# Fitting a minibinder to an ABC transporter substrate-binding protein

The site on this ABC transporter substrate-binding protein posed a problem of mixed chemistry. Its glycine-rich stretches offered mostly backbone, while its nonpolar leucines and prolines lay among polar and charged side chains. A binder had to cover the greasy parts without depriving the polar groups of partners.

Target sequence: MHRRSLIAAALAGLPLAAARSQDFPTRPVRVVVGFPPGGGTDLVARPLAQKVQGIFGQSVVVDNRAGANGSVGLEVVAKSPPDGYTIGHVNSSVVVTNPLLYKNLAVNVERDLVPVCTVADSAVVLAVPADLPARDLRELVALAKVKPGQLNFGSGGLGSVDHLSFEVLKRQTGVEFLHVPYRGGGPALNDMIGGRVQLMISSYGMYKGQVDAGRVRIVAVLAPERHPALPDVPTGVEQGWPDLIVPAWQGIVAPAQTPAAILDKVEAAYRSALADPEVKALLISLGYFPIFRGQKDAARMIRDETVRWGTIIRELGIQLD

Starting binder, 63 residues: MDDLYLTREQAIQRVKDYLDAGDPLAALRFGMRAEEEGFKDFDPEEDEEYQELIYKAVDAYFG

The two are predicted to dock like this:
Amino acid sequence: MHRRSLIAAALAGLPLAAARSQDFPTRPVRVVVGFPPGGGTDLVARPLAQKVQGIFGQSVVVDNRAGANGSVGLEVVAKSPPDGYTIGHVNSSVVVTNPLLYKNLAVNVERDLVPVCTVADSAVVLAVPADLPARDLRELVALAKVKPGQLNFGSGGLGSVDHLSFEVLKRQTGVEFLHVPYRGGGPALNDMIGGRVQLMISSYGMYKGQVDAGRVRIVAVLAPERHPALPDVPTGVEQGWPDLIVPAWQGIVAPAQTPAAILDKVEAAYRSALADPEVKALLISLGYFPIFRGQKDAARMIRDETVRWGTIIRELGIQLD
Amino acid sequence: MDDLYLTREQAIQRVKDYLDAGDPLAALRFGMRAEEEGFKDFDPEEDEEYQELIYKAVDAYFG
Repeated sequence: MHRRSLIAAALAGLPLAAARSQDFPTRPVRVVVGFPPGGGTDLVARPLAQKVQGIFGQSVVVDNRAGANGSVGLEVVAKSPPDGYTIGHVNSSVVVTNPLLYKNLAVNVERDLVPVCTVADSAVVLAVPADLPARDLRELVALAKVKPGQLNFGSGGLGSVDHLSFEVLKRQTGVEFLHVPYRGGGPALNDMIGGRVQLMISSYGMYKGQVDAGRVRIVAVLAPERHPALPDVPTGVEQGWPDLIVPAWQGIVAPAQTPAAILDKVEAAYRSALADPEVKALLISLGYFPIFRGQKDAARMIRDETVRWGTIIRELGIQLD
Repeated sequence: MDDLYLTREQAIQRVKDYLDAGDPLAALRFGMRAEEEGFKDFDPEEDEEYQELIYKAVDAYFG
């Protein structure tokens, strides 16, 4: 009496979780960007995704999910399986300031996400009309102190990056400007050219045309190091304010329970992608600093910035929802 | 690139001109800077024609 053996031999194999991590990726990876195609966040995400695709041997596809200053896209990432196949390309507003400015966000960044890395820094600059009698930051501070509340700071709106950057300036220097919120930086810049605004704070790219035309002067960079395009413009730190730094960066996040081995593979791929000279050159040409921070440094930076901005936003009493 | 606060028609024409010149990166640089500065009379995130041109520039440059 012969019985057919249908029982496969028991495999002495790797645990299922270890085998999946060891094989990652085995299919396309989705990079969610919470902003429209062609914006500053998207233009950093795409060249990196292309290089990561080459390293992974799998497609790495940018998926734009715009809305709520990047928070719609962040929610998509936070609710995705923690398997590395959906990751987020975010800016610092999405993971640091939005959670502080909006009470009713569905995502808790600390609970629901982990940082994988940072890939690009940017810097805000202090811009004044070229005819303002202040040639540098020290003279601007002195002028503002003898004219308290008589000079106008124009911003893109309450709780904007430029408004919050001004609050850092105020706390570090003691200056008093009248805050005039606009619906975007462009209207404020027009009023600065027209003589109604004496201070603005934004990316250098916003002011470059007017600086070239001799209508606007940059008096400080709010970063640890000088802007490469502005070698003659000292930082706030160089001018005597060691804490006059407004961090702005882009990075990669994953769902909080993503296995460490997968996080390490994603981090390593982005580190290698950012080291590529063509990627660096493109990011620099767009006004970014290609600076890599791994998982540990990115997490520390997010925590430290959340505390600093949390103090400022709480004192201001700003809630945008 | 000296014109700030472009109208919808001006912004669309500028992106078209860069694409016609075979310079999609210039279209993307224009689009990124102009969206930060704002437009006179439209919201680019809600304008299908403008967004389609930007998508075309993204595809032309990144493939």

All structures and changes in binding described here came from computer prediction, with no laboratory measurement. Each variant was made from the best design so far and compared with it.

## Helix 2 beside the target's Ser285

R29Y/P44V was predicted to bind worse than the starting design. The binder's Arg29 had hydrogen-bonded to the target's Ser285, whereas tyrosine lay against the target's Lys208 and Leu286. In a binder loop, Val44 reached the target's Pro36, where proline had made no lasting contact. Other contacts shifted too, but the lost hydrogen bond was a plausible cost. The starting design was kept.

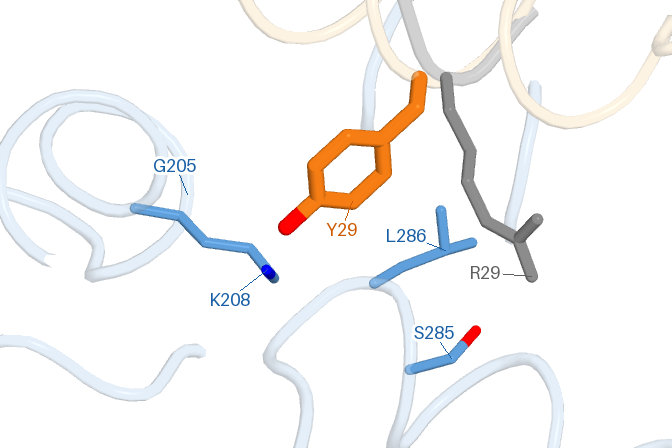
R29Y near the target's Lys208, Ser285 and Leu286, with the old side chain gray, the new one orange and target residues blue. The close-ups each come from a single predicted structure, whose polar contacts are dashed; the text follows the consensus of the predictions, so the two can differ.

## The ends of helices 3 and 2

E45L/F62E was expected to hurt greatly, and the model could not place this variant reliably. The binder's loop residue Glu45 had no regular partner. Its Phe62, near the end of helix 3, had covered the target's Leu43, Arg46, Pro47 and Gln50. Even with an arginine nearby, a carboxylate was probably a poor substitute for a ring on this largely nonpolar patch.

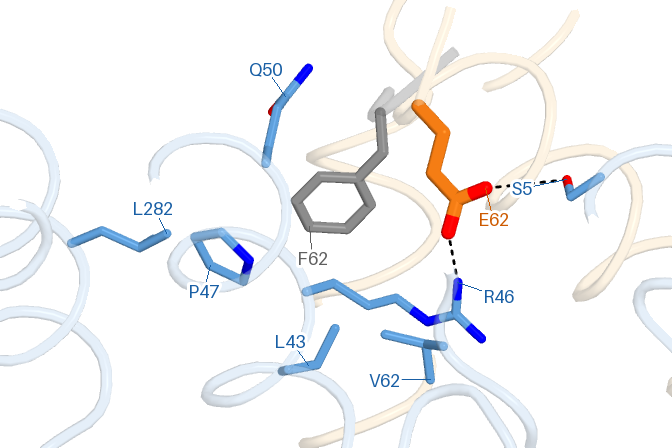
F62E beside the target's Leu43, Arg46, Pro47 and Gln50.

L25W/Y61L gave a poorer predicted binder. Both original binder residues had rested on the target's Leu282. Trp25, in helix 2, kept that contact, but Leu61, in helix 3, only grazed the target's Gln50. The binder's Phe62 also lost its contact with the target's Leu43 and its backbone hydrogen bond to Gln50, suggesting that the helix end had been unsettled.

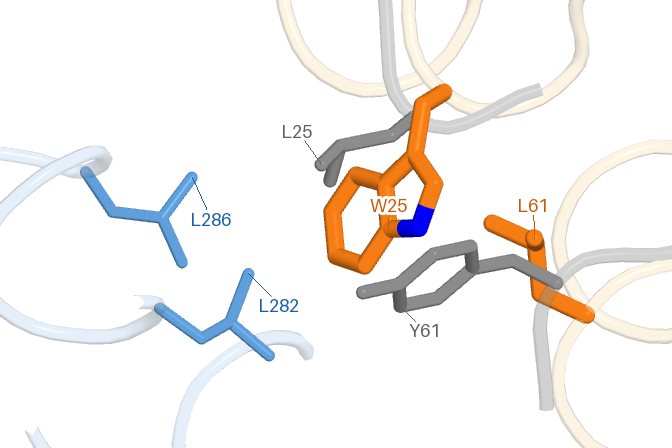
L25W and Y61L with the target's Leu282 and Leu286.

E37Q/F62Y was predicted to be highly damaging. In helix 2, the binder's Gln37 retained glutamate's backbone hydrogen bond to the target's Gly186 and its contact with Met206, and added a hydrogen bond to the Met206 backbone. The binder's Tyr62 still covered the target's Arg46 and Pro47, but hydrogen-bonded to the backbone of Leu43 instead of packing against that residue. These contacts did not readily explain so large a decline.

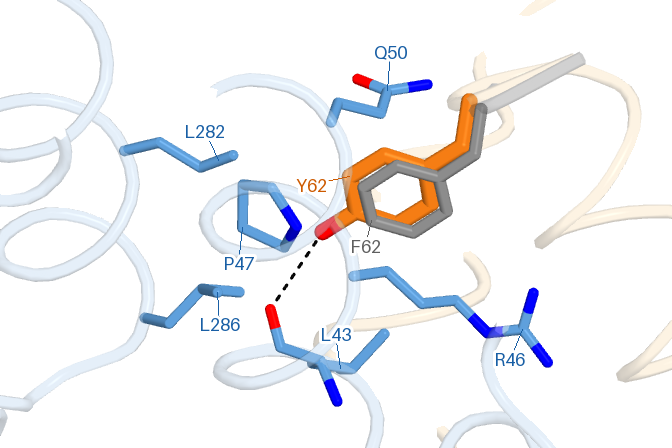
F62Y among the target's Leu43, Arg46, Pro47 and Gln50.

E37Q/P44V was predicted to bind better and became the best design so far. The binder's Gln37 again bonded to the target's Met206 backbone, plausibly because an amide can donate a hydrogen bond where a carboxylate cannot. The binder's Val44 had no persistent contact, and its Arg33 drew near the target's like-charged Lys208. Neither mutation was tested alone, but their success together pointed to F62Y and R29Y as the likely liabilities in the earlier pairings.

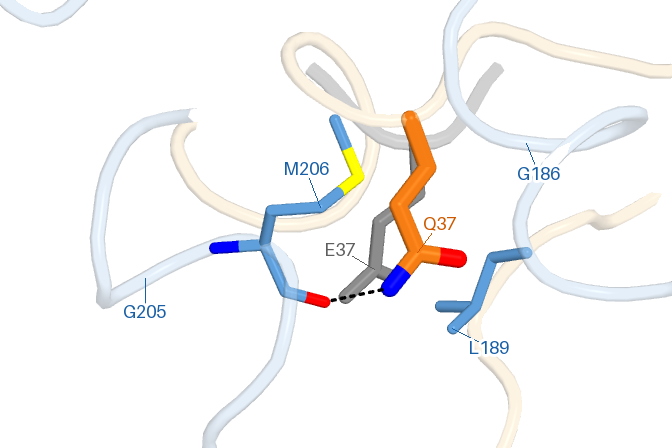
E37Q next to the target's Gly186, Leu189, Gly205 and Met206.

## The middle of helix 3 and the N-terminal loop

I54Y/Y55I was predicted to be strongly deleterious, leaving no dependable model of the complex. In helix 3, the binder's Ile54 had brushed the target's Pro37 and Gly38, and its Tyr55 had lain on Pro37. A bulky ring at 54 may have crowded that target loop, although the change at 55 could also have contributed.

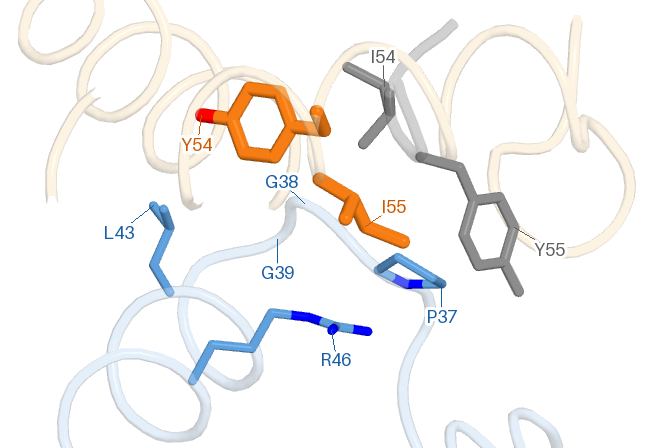
I54Y and Y55I facing the target's Pro37, Gly38 and Arg46.

D2E/Y55R was predicted to be neutral and was not carried forward. In the binder's N-terminal loop, Asp2 had only skimmed the target's Gly209 and Gln210, while the longer glutamate hydrogen-bonded to Gln210. The binder's Arg55 gave up the target's Pro37 and approached the like-charged Arg46, as the binder's Arg33 left the target's Lys208. Gains and losses may have cancelled.

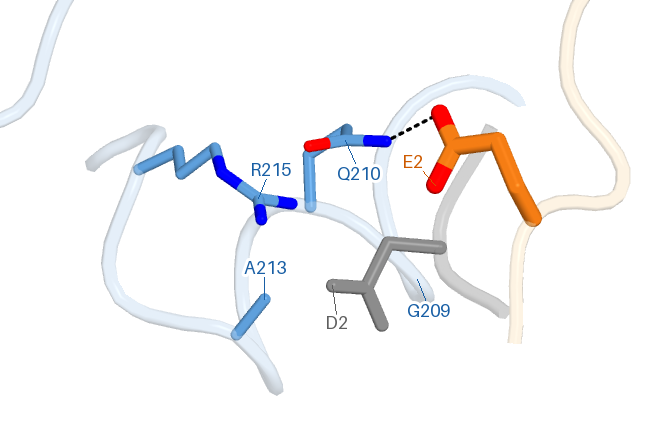
D2E near the target's Gly209 and Gln210.

Y5W/V58K made a much poorer predicted binder, with no well-defined placement on the target. The binder's Tyr5 had rested on the target's Gly186 and Pro187, and its Val58, in helix 3, on Arg46. Lysine would bring a positive charge against that arginine, and tryptophan may have been too large for its spot. Either could have been responsible.

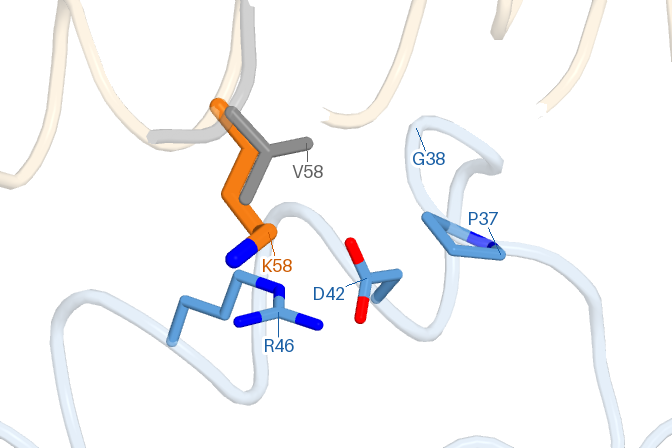
V58K beside the target's Pro37, Asp42 and Arg46.

Y5F/R29I was also expected to hurt, though less severely. The binder's Phe5 stayed on the target's Gly186 but traded Pro187 for Asn190. The binder's Ile29 could not hydrogen-bond to the target's Ser285 and scarcely reached Leu286. Although the binder's Arg33 picked up the Ser285 backbone, its Gln37 lost the bond to the target's Met206. As with R29Y, removing the arginine accompanied a setback.

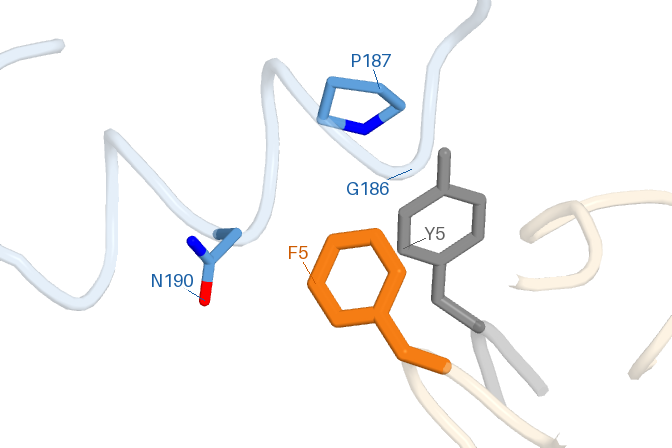
Y5F against the target's Gly186, Pro187 and Asn190.

## The binding face of helix 2

M32A/E35K was predicted to bind far worse. The binder's Met32 had spanned the target's Gly40, Leu43 and Leu286, whereas alanine just reached Leu43. Binder position 35 made only glancing contact with the target's Gly39 as either glutamate or lysine. Lost nonpolar packing was the likelier cause, though the charge reversal could not be excluded.

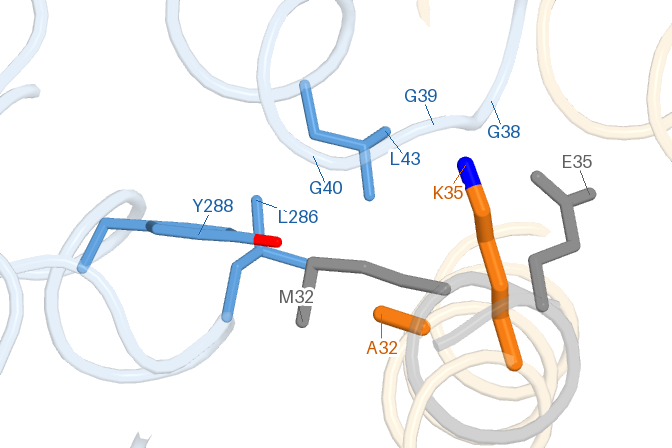
M32A and E35K with the target's Gly39, Gly40, Leu43 and Leu286.

E36G/F62L was predicted to be very damaging, and the binding arrangement became uncertain. Glycine removed the side chain through which the binder's Glu36 had hydrogen-bonded to the target's Ser203, and it may have weakened helix 2. Leucine kept binder position 62 nonpolar but probably could not match the ring's reach, which by then included the target's Leu282.

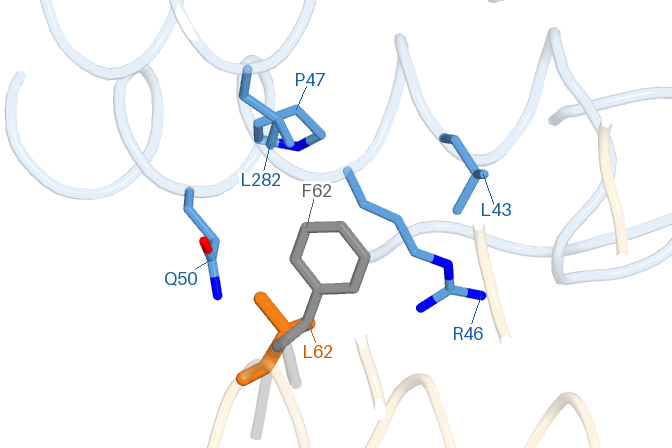
F62L laid onto the earlier design's pose, with the target's Leu43, Arg46, Pro47, Gln50 and Leu282.

L25F/M32S was expected to hurt badly. The binder's Phe25 added the target's Leu286 to the existing Leu282 contact, but its Ser32 only brushed the target's Gly38 to Gly40 and Leu43. The hydrogen bond from the binder's Arg29 to the target's Ser285 also disappeared. A second large decline with a short residue at 32 suggested that methionine filled an important space.

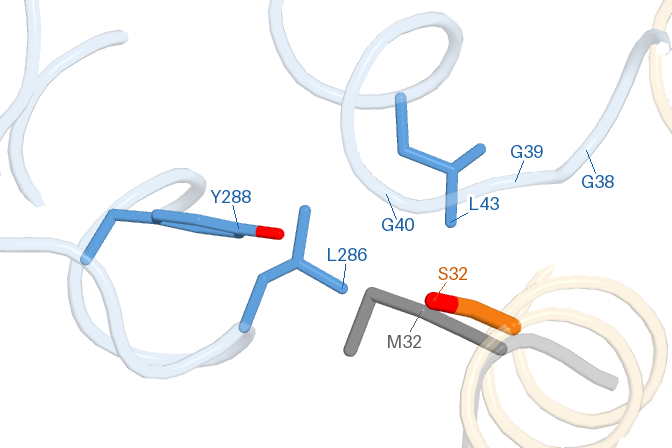
M32S near the target's Gly38, Gly39, Gly40, Leu43 and Leu286.

Q13E/L25M was predicted to be advantageous and became the best design so far. Binder position 13, in helix 1, had no consistent target contact before or after, and Met25 touched the target's Leu282 more lightly than leucine had. However, the binder's Arg29 gained a hydrogen bond to the target's Ser285 backbone and packed against Leu286. The binder's Gln51 reached the target's Pro36, and its Arg33 moved away from the target's Lys208. Flexible methionine may have let helix 2 settle where the aromatics had not, but a contribution from Glu13 remained possible.

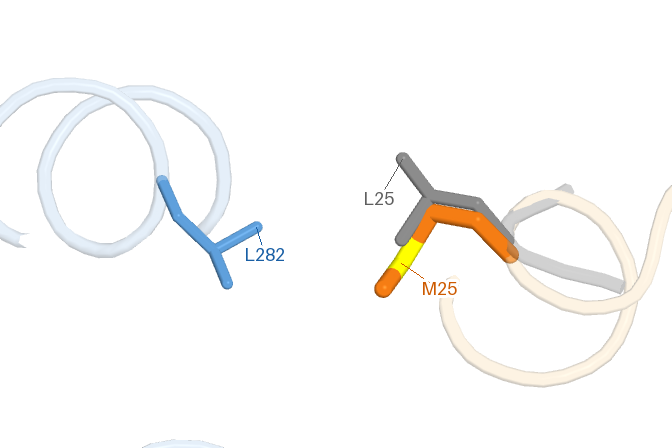
L25M beside the target's Leu282.

## Around the target's Pro36 and Pro37

M1E/E45Y was predicted to be deleterious. The binder's first residue lost its faint contacts with the target's Gln210 and Arg215. Its Tyr45 lay on the target's Pro36, as Glu45 had by this stage, but the binder's Val44 and Gln51 both left that proline, and Gln51 also left Pro37. The ring may have displaced its neighbours, outweighing new contacts elsewhere.

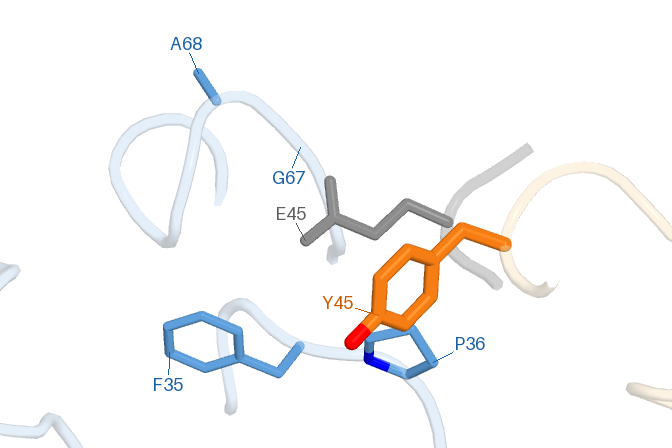
E45Y near the target's Phe35, Pro36, Gly67 and Ala68.

I54M/Y55S was predicted to be beneficial and was kept. The binder's Ile54 had come to rest on the target's Pro37, while methionine only grazed Pro37 and Gly38. The binder's Ser55 preserved tyrosine's contact with that proline, and its Glu45 gained the target's Gly67. Less rigid bulk may have suited this loop, although the contacts did not clearly explain the gain or show which mutation supplied it.

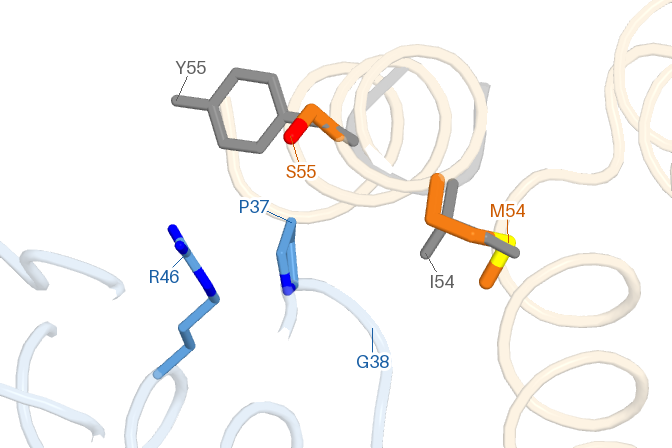
I54M and Y55S facing the target's Pro37, Gly38 and Arg46.

## The interface as a whole

The best design overall carried Q13E/L25M/E37Q/P44V/I54M/Y55S. It was predicted to bind far better than the starting design, with a confidently modelled interface.

Final binder: MDDLYLTREQAIERVKDYLDAGDPMAALRFGMRAEEQGFKDFDVEEDEEYQELMSKAVDAYFG

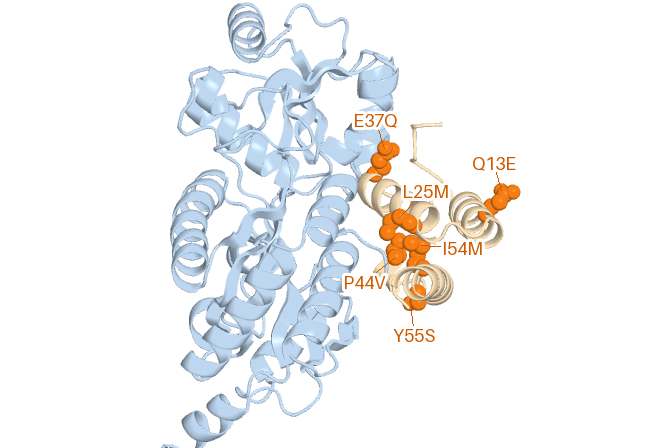
The final complex, with the target pale blue, the binder pale orange and side chains that differ from the start shown as orange spheres.

Because mutations came in pairs, the preferences at single positions were inferences. The predictions favored two nonpolar anchors on the binder: a long Met32, beside Leu28, over the target's Gly40, Leu43 and Leu286, and the plain aromatic ring of Phe62 over the target's Arg46, Pro47 and Gln50. Around them, they favored hydrogen bonds from binder Arg29 to target Ser285, binder Glu36 to target Ser203, and binder Gln37 to the target's Gly186 and Met206 backbones. The binder's Tyr5 suited the target's Gly186 and Pro187, and its small, uncharged Val58 suited the target's Arg46. Flexible methionines at binder positions 25 and 54 fitted well, and position 55 needed no ring.

The changes to avoid, by these predictions, were shortening binder residue 32, replacing Phe62, Arg29 or Tyr5, removing the Glu36 side chain, putting a positive charge at 58, and adding aromatic bulk at 25, 45 or 54.